Client: My target is a pyridoxamine 5'-phosphate oxidase family protein: MKLTGVGNIVQIEGTCKEVLDKTEWVAIATCGESGPHLVATWGGYMRALKTEDSGILIIPAGYYNITEENLKKNPQVELLIASQKVQGTNTLGQGCCISGKGEVQTSGKYADLAKSKFSWARGALVITIEKINTQL

The starting design is an antibody Fv: VH: QVELVQSGAEVKKPGESLKISCKGSGYNFGDALVGWVRQAPGKGLEWMGIIIFYNSKTRYSPSFQGQVTISADKSISTAYLQWSSLKASDTAMYYCATSLAGSPILEYWGQGTLVTVSS VL: DIALTQPASVSGSPGQSITISCTGTSSDIKDYNLGSWYQQHPGKAPKLMIYDVNFRSSGVSNRFSGSKSGNTASLTISGLQAEDEADYYCSSTSFKRLSAVFGGGTKLTVL

Predicted structure:
Amino acid sequence: MKLTGVGNIVQIEGTCKEVLDKTEWVAIATCGESGPHLVATWGGYMRALKTEDSGILIIPAGYYNITEENLKKNPQVELLIASQKVQGTNTLGQGCCISGKGEVQTSGKYADLAKSKFSWARGALVITIEKINTQL
Amino acid sequence: QVELVQSGAEVKKPGESLKISCKGSGYNFGDALVGWVRQAPGKGLEWMGIIIFYNSKTRYSPSFQGQVTISADKSISTAYLQWSSLKASDTAMYYCATSLAGSPILEYWGQGTLVTVSS
Amino acid sequence: DIALTQPASVSGSPGQSITISCTGTSSDIKDYNLGSWYQQHPGKAPKLMIYDVNFRSSGVSNRFSGSKSGNTASLTISGLQAEDEADYYCSSTSFKRLSAVFGGGTKLTVL
Repeated sequence: MKLTGVGNIVQIEGTCKEVLDKTEWVAIATCGESGPHLVATWGGYMRALKTEDSGILIIPAGYYNITEENLKKNPQVELLIASQKVQGTNTLGQGCCISGKGEVQTSGKYADLAKSKFSWARGALVITIEKINTQL
Repeated sequence: QVELVQSGAEVKKPGESLKISCKGSGYNFGDALVGWVRQAPGKGLEWMGIIIFYNSKTRYSPSFQGQVTISADKSISTAYLQWSSLKASDTAMYYCATSLAGSPILEYWGQGTLVTVSS
Repeated sequence: DIALTQPASVSGSPGQSITISCTGTSSDIKDYNLGSWYQQHPGKAPKLMIYDVNFRSSGVSNRFSGSKSGNTASLTISGLQAEDEADYYCSSTSFKRLSAVFGGGTKLTVL
């Protein structure tokens, strides 16, 4: 499900852009009927799939079956990224939480991009960003 | 830390059945796949097949189709490799391995289970 | 059916760079994602070093790098150290075929 008329497009920039550029992992949380479901991907995978479309993050999708099923029922997704190499509020080290709506797309331009760079991918997990908060 | 712990070494006679296990911990394996890899003594790595935990779908290498059964119990994050009737040629080290980022790349490997089949 | 061909052995001296090749053969190679590399020390499980041609696995030294040209993937180890002495396997996967294949392995000796 895609939110329409929610407001301005939220882009990753500033400190959280620096975290994205350096993070080794991306944690991905979705809402399941039996509670939260957590998976991960490599930061390098997400960085490799950049798009000119504002407010969009793309992750190559392999066998994200539970994640995909959760998103069909409730598209809310939370990402957590972090790097000890980015200056935080009080010390070196910064995390960022990215909230939005997610969908696994097996066709279309984002899926085609993912398949072009990762031949094992069946598509793309596409995140439309709604909110970004720093985390310590 | 992601960890795959395999069941212990086995010494068996030809004709006996055997089921070995691979238990994952430190991560939710519900979106994972597990592959089984054979390494005969002094030989290279041979891919045997995979199972997808979500729906228990399996795919076997043609060399192993009908020779073994791969199964899983996703409630305890455990995959299994099973023989109904062992042969001496089944003597090998057996590894399980998994991918975590929704990719088929086998990043984490179990310690191996040595199966020895002799008269 | 696809086969991955590696040299049986390579050797080098401490501090040198060496390259291990892995060539896919057959028309089916286009269905496979060639470019993963595993290190195996005697008595140990394989360890993923390089995936998707040139990505290093977590904790792997930047002395290890991967590349690909046509149907040949290459693993390069710079600044050879005694600990690098091991067997090295290339691997390829196919999403379309839901399968994987390993090369025959290359024994690296550090002299």

How does it sit?

Consultant: All structures and binding effects here are computed, not measured. Numbering is sequential along each chain; binder residues carry VH or VL, and the rest are the target's.

VH Asp31 hydrogen-bonds to His37 and Thr67, while the CDR-H3 backbone pairs with the target loop from Gly62 to Tyr64. VL Asp52 hydrogen-bonds to Tyr45 and Trp120, in an aromatic patch that includes Trp42 and Phe118.

Client: What happens with VH Tyr54→Glu + VH Pro104→Trp + VL Asp52→Phe?

Consultant: This variant is predicted to be strongly deleterious. No reliable pose emerges, so blame is hard to assign. Originally, VH Tyr54 lies against Asn65 and Ile66, and VH Pro104 against Trp120. Phenylalanine cannot supply the hydrogen bonds of VL Asp52, which may contribute. The start remains the working design.

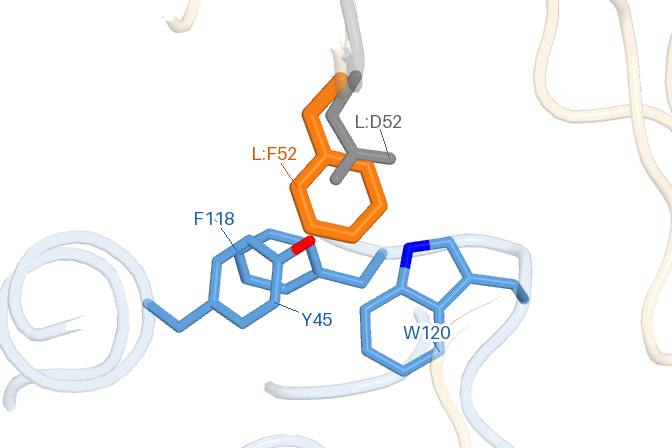
VL Asp52→Phe is laid onto the earlier pose beside Tyr45, Phe118 and Trp120, with the old side chain gray, the new orange and target residues blue. These views use one predicted model apiece and draw its polar contacts as dashes; the text follows the consensus of the predictions, so the two can differ.

Client: And VH Asp31→Glu + VL Ser57→Pro + VL Phe95→Leu?

Consultant: Together they are predicted to be beneficial, and they enter the working design. VH Glu31 keeps the aspartate's hydrogen bonds and adds one to the Thr67 backbone, plausibly through longer reach. VL Leu95 retains Tyr63 and Trp120, trading Arg122 for Gly62. VL position 57 makes no lasting contact either way. No single swap can take the credit.

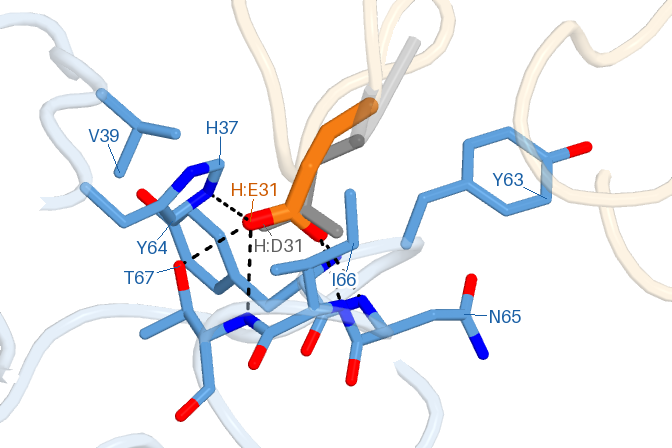
VH Asp31→Glu is shown with His37, Val39 and Tyr63 through Thr67.

Client: What about VH Leu100→Met + VH Ser103→Arg + VH Ile105→Arg?

Consultant: The prediction is strongly deleterious, so they are dropped. Beforehand, VH Leu100 grazes Ala40, VH Ser103 hydrogen-bonds to Tyr45, and VH Ile105 rests on Trp42. The variant cannot be placed with confidence; two long, charged arginines may suit this aromatic surface poorly.

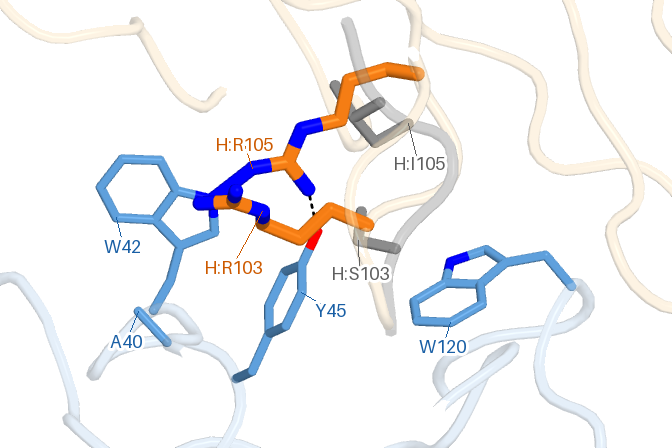
VH Ser103→Arg + VH Ile105→Arg appear with Ala40, Trp42, Tyr45 and Trp120.

Client: VL Phe55→Val alone?

Consultant: It is predicted to be strongly deleterious. The phenylalanine covers Phe118 and the helix residues Gly44 and Ala48, whereas valine holds no consistent contact, probably being too short. The ring stays.

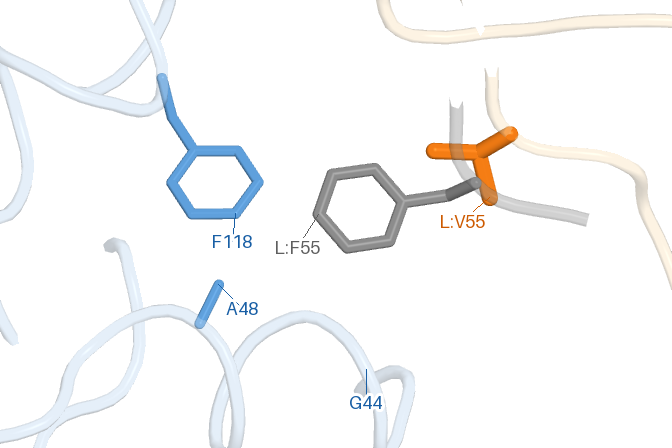
VL Phe55→Val is drawn with Gly44, Ala48 and Phe118.

Client: How does VH Glu107→Thr fare?

Consultant: This swap is predicted to be beneficial and is kept. Glutamate touches Trp25 and hydrogen-bonds to Trp42, but sits near the similarly charged Glu24. Threonine simply rests against Trp42, and VH Ala101 gains a backbone hydrogen bond with Ala40. Relief from repulsion likely outweighs the lost contacts.

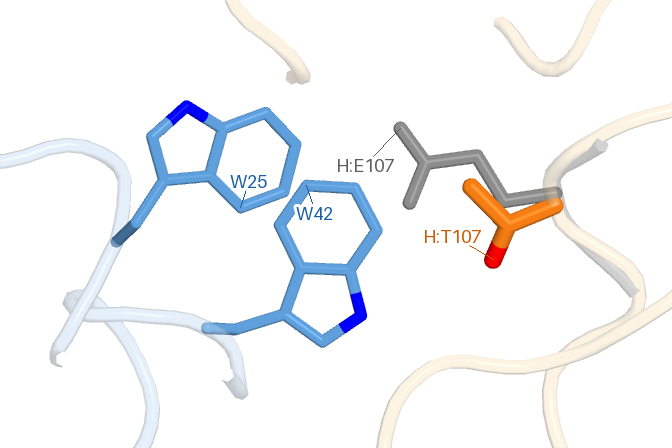
VH Glu107→Thr appears beside Trp25 and Trp42.

Client: What of VH Ser103→Val + VH Ile105→Val + VL Phe55→Tyr?

Consultant: They are predicted to be deleterious, leaving the working design unchanged. VH Val103 touches Trp42 and Tyr45 but lacks the hydroxyl that bonds to Tyr45. VL Tyr55 loses Ala48, and VH position 105 only brushes Tyr45 either way. The VH Ala101 bond to Ala40 also goes, so several losses could matter.

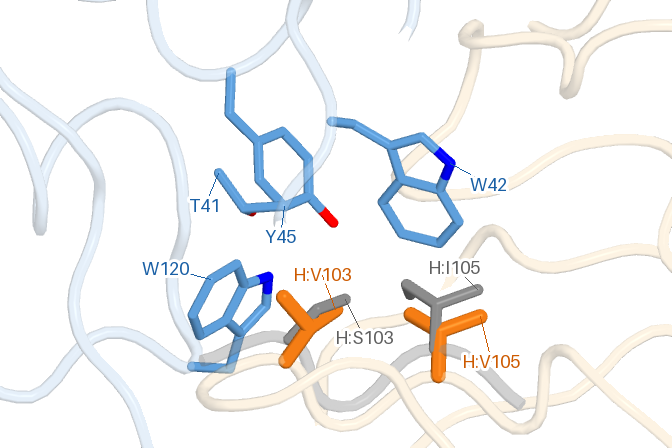
VH Ser103→Val + VH Ile105→Val are shown with Thr41, Trp42, Tyr45 and Trp120.

Client: And VH Leu100→Phe + VH Pro104→Leu + VL Leu95→Gly?

Consultant: A strongly deleterious effect is predicted, and none is kept. VH Phe100 adds contact with Trp25 and Ala40, but VH position 104 leaves Trp120 for Tyr63. VL Gly95 gives up packing against Gly62, Tyr63 and Trp120 for a backbone hydrogen bond to Tyr63. Hydrogen bonds to the Ala40 backbone disappear too, and the added packing apparently cannot compensate.

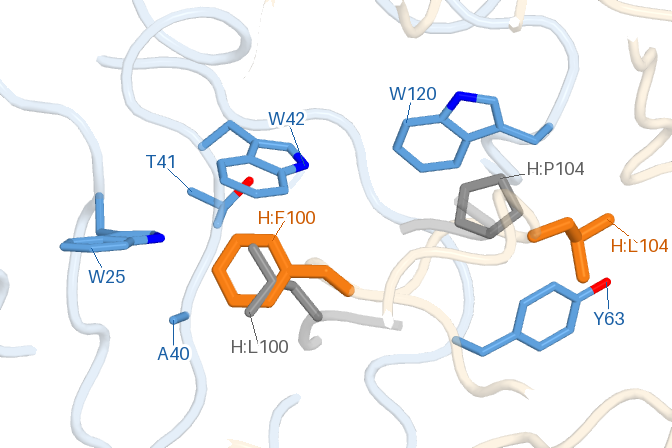
VH Leu100→Phe + VH Pro104→Leu appear among Trp25, Ala40, Trp42, Tyr63 and Trp120.

Client: What does VL Asn33→Ser do?

Consultant: It is predicted to be neutral. Both side chains lie against Trp120, which may explain the similarity. The working design keeps asparagine.

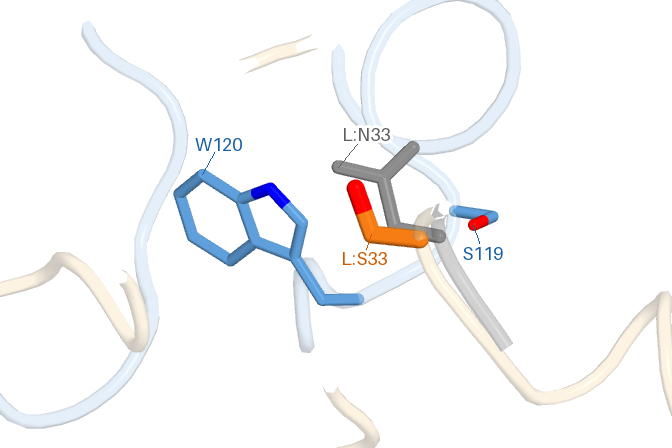
VL Asn33→Ser is drawn beside Ser119 and Trp120.

Client: How about VH Ser103→Asp + VH Ile105→Leu + VL Asn33→His?

Consultant: This variant is predicted to be deleterious and is set aside. Local contacts don't explain it: VH Asp103 preserves the Tyr45 hydrogen bond, VH Leu105 stays marginal, and VL His33 adds a bond to Ser119. The cost may lie with VH Ala101, which loses its backbone bonds to Ala40 and Thr41.

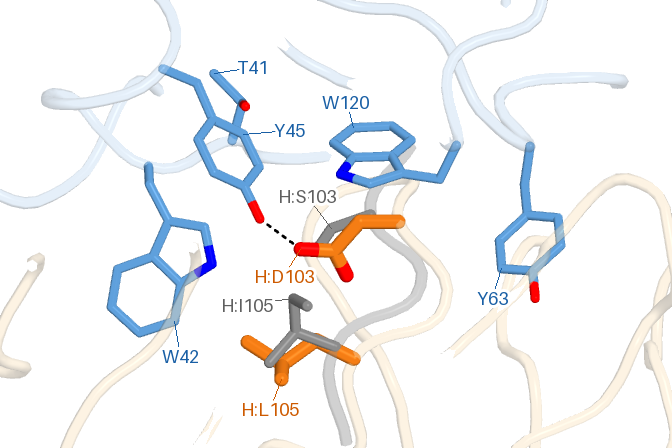
VH Ser103→Asp + VH Ile105→Leu are shown with Thr41, Trp42, Tyr45 and Trp120.

Client: And VH Gly30→Thr + VH Ile52→Val + VL Asn33→Ser?

Consultant: Predicted to be beneficial, this becomes the working design. The swapped residues reveal little: VH position 30 shifts from skimming Asn65 to skimming His37 and Ile66, VH Val52 still meets Tyr63, and VL Ser33 still meets Trp120. The gain may be indirect, as VH Val2 reaches Trp25, VH Leu33 meets Tyr63, and VH Asn28 moves its hydrogen bond from His37 to the Leu38 backbone.

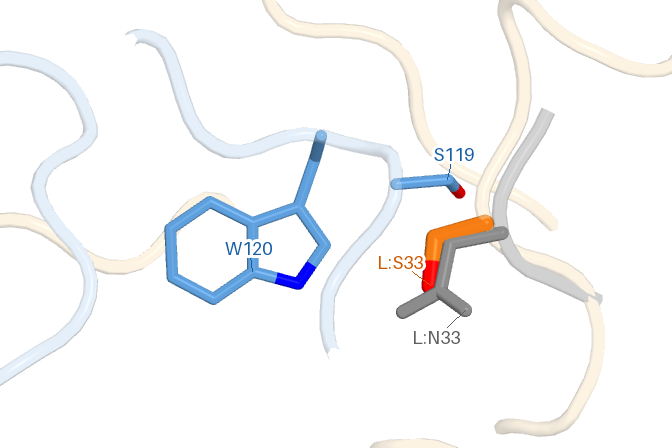
VL Asn33→Ser appears in this variant with Ser119 and Trp120.

Client: What about VH Pro104→Tyr + VH Thr107→Val + VL Lys30→Thr?

Consultant: That combination is predicted to be strongly deleterious and is discarded. VH Tyr104 loses the proline's contact with Trp120, while VH Val107 retains Trp42 and VL position 30 stays unengaged. Hydrogen bonds to Ala40 vanish again. Proline's rigidity may shape CDR-H3, though no variant isolates it.

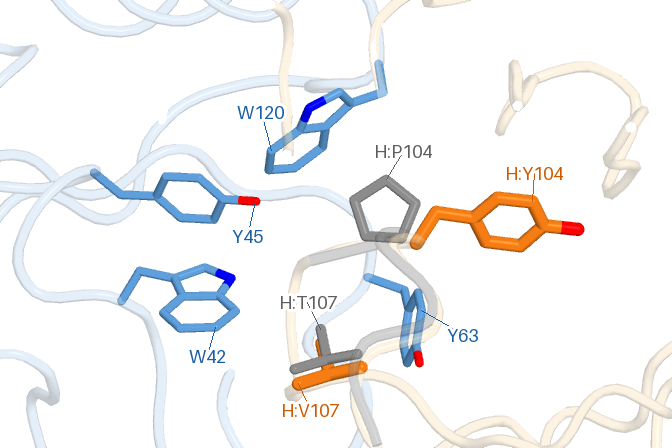
VH Thr107→Val + VH Pro104→Tyr are drawn with Trp42, Tyr45, Tyr63 and Trp120.

Client: What comes of VH Thr30→Gly + VL Ser33→Asn + VL Pro57→Ser?

Consultant: These reversions are predicted to be deleterious and are not adopted. VL Pro57 rests on Trp42 in the working design, and serine loses that contact. The other two positions change little locally, but VH Tyr27 lets go of Ala40 and VH Val2 of Trp25, which may also count.

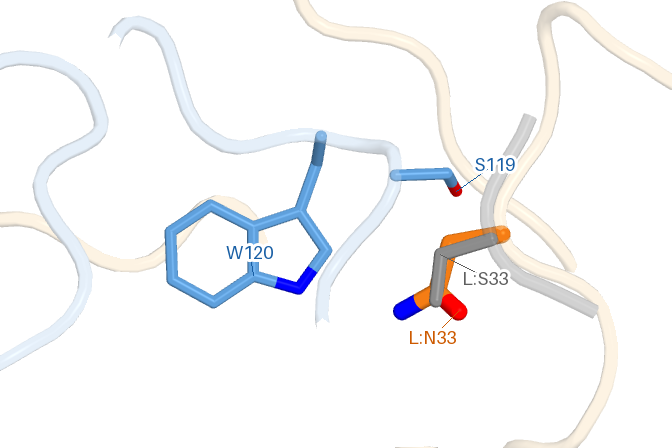
VL Ser33→Asn is shown beside Ser119 and Trp120.

Client: VL Asp52→Thr by itself?

Consultant: The predicted effect is strongly deleterious, so aspartate stays. Threonine still touches Phe118 but forms neither hydrogen bond to Tyr45 or Trp120. Their hydroxyl and indole NH seem to need the carboxylate as an acceptor.

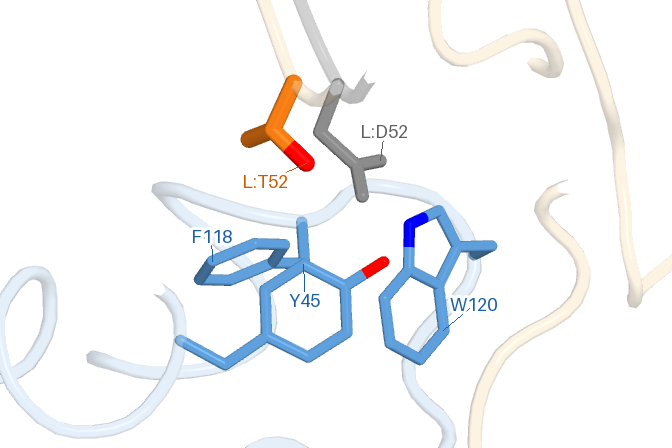
VL Asp52→Thr appears with Tyr45, Phe118 and Trp120.

Client: And VL Asp52→Leu?

Consultant: It too is predicted to be strongly deleterious and is dropped. There is no dependable pose to inspect. Leucine resembles aspartate in shape but cannot accept those hydrogen bonds, suggesting that hydrophobicity is no substitute, even among aromatic rings.

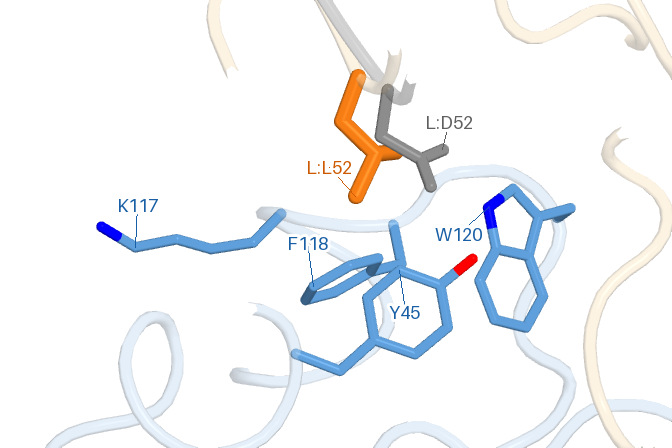
VL Asp52→Leu is drawn with Tyr45, Lys117, Phe118 and Trp120.

Client: What about VH Glu31→Asp + VH Leu100→Phe + VH Ala101→Ser?

Consultant: They are predicted to be strongly deleterious, and the working design stands. VH Asp31 loses the hydrogen bonds to His37, Ile66 and Thr67. VH Phe100 trades Thr41 and Trp42 for Ala40, and VH Ser101 bonds to Trp42 but loses backbone bonds to Ala40 and Thr41. Aspartate reaches His37 and Thr67 in the starting design, so its shortness is unlikely to explain everything.

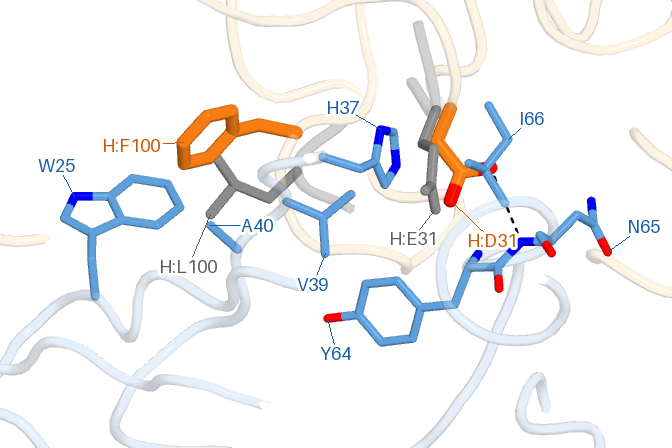
VH Glu31→Asp + VH Leu100→Phe appear with Trp25, His37, Ala40 and Tyr64 through Ile66.

Client: Which design is best overall?

Consultant: The one carrying VH Gly30→Thr + VH Asp31→Glu + VH Ile52→Val + VH Glu107→Thr + VL Asn33→Ser + VL Ser57→Pro + VL Phe95→Leu. Together these are predicted to be strongly beneficial relative to the start, with a confidently modelled interface.

Its sequence is: VH: QVELVQSGAEVKKPGESLKISCKGSGYNFTEALVGWVRQAPGKGLEWMGIIVFYNSKTRYSPSFQGQVTISADKSISTAYLQWSSLKASDTAMYYCATSLAGSPILTYWGQGTLVTVSS VL: DIALTQPASVSGSPGQSITISCTGTSSDIKDYSLGSWYQQHPGKAPKLMIYDVNFRPSGVSNRFSGSKSGNTASLTISGLQAEDEADYYCSSTSLKRLSAVFGGGTKLTVL

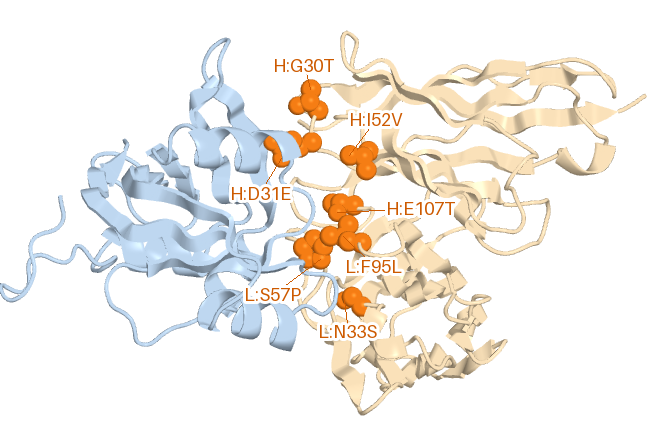
The whole final complex shows the target pale blue, the binder pale orange, and side chains differing from the start as orange spheres.

Client: So what does this target want from a binder?

Consultant: Single swaps give the clearest evidence. The predictions favor aspartate at VL 52 to accept hydrogen bonds from Tyr45 and Trp120, phenylalanine at VL 55 to span Gly44, Ala48 and Phe118, and uncharged threonine at VH 107.

Less directly, combined swaps favor glutamate at VH 31 for His37 and Thr67, leucine at VL 95 against Tyr63, and proline at VL 57 against Trp42. They also support keeping VH Leu100, VH Ala101, VH Ser103 and VH Pro104, with that loop's backbone bonded to the Ala40 strand.

The predictions argue against negative charge near Glu24, shrinking VL Phe55, removing the VL Asp52 carboxylate and, more tentatively, adding bulky or charged side chains to CDR-H3.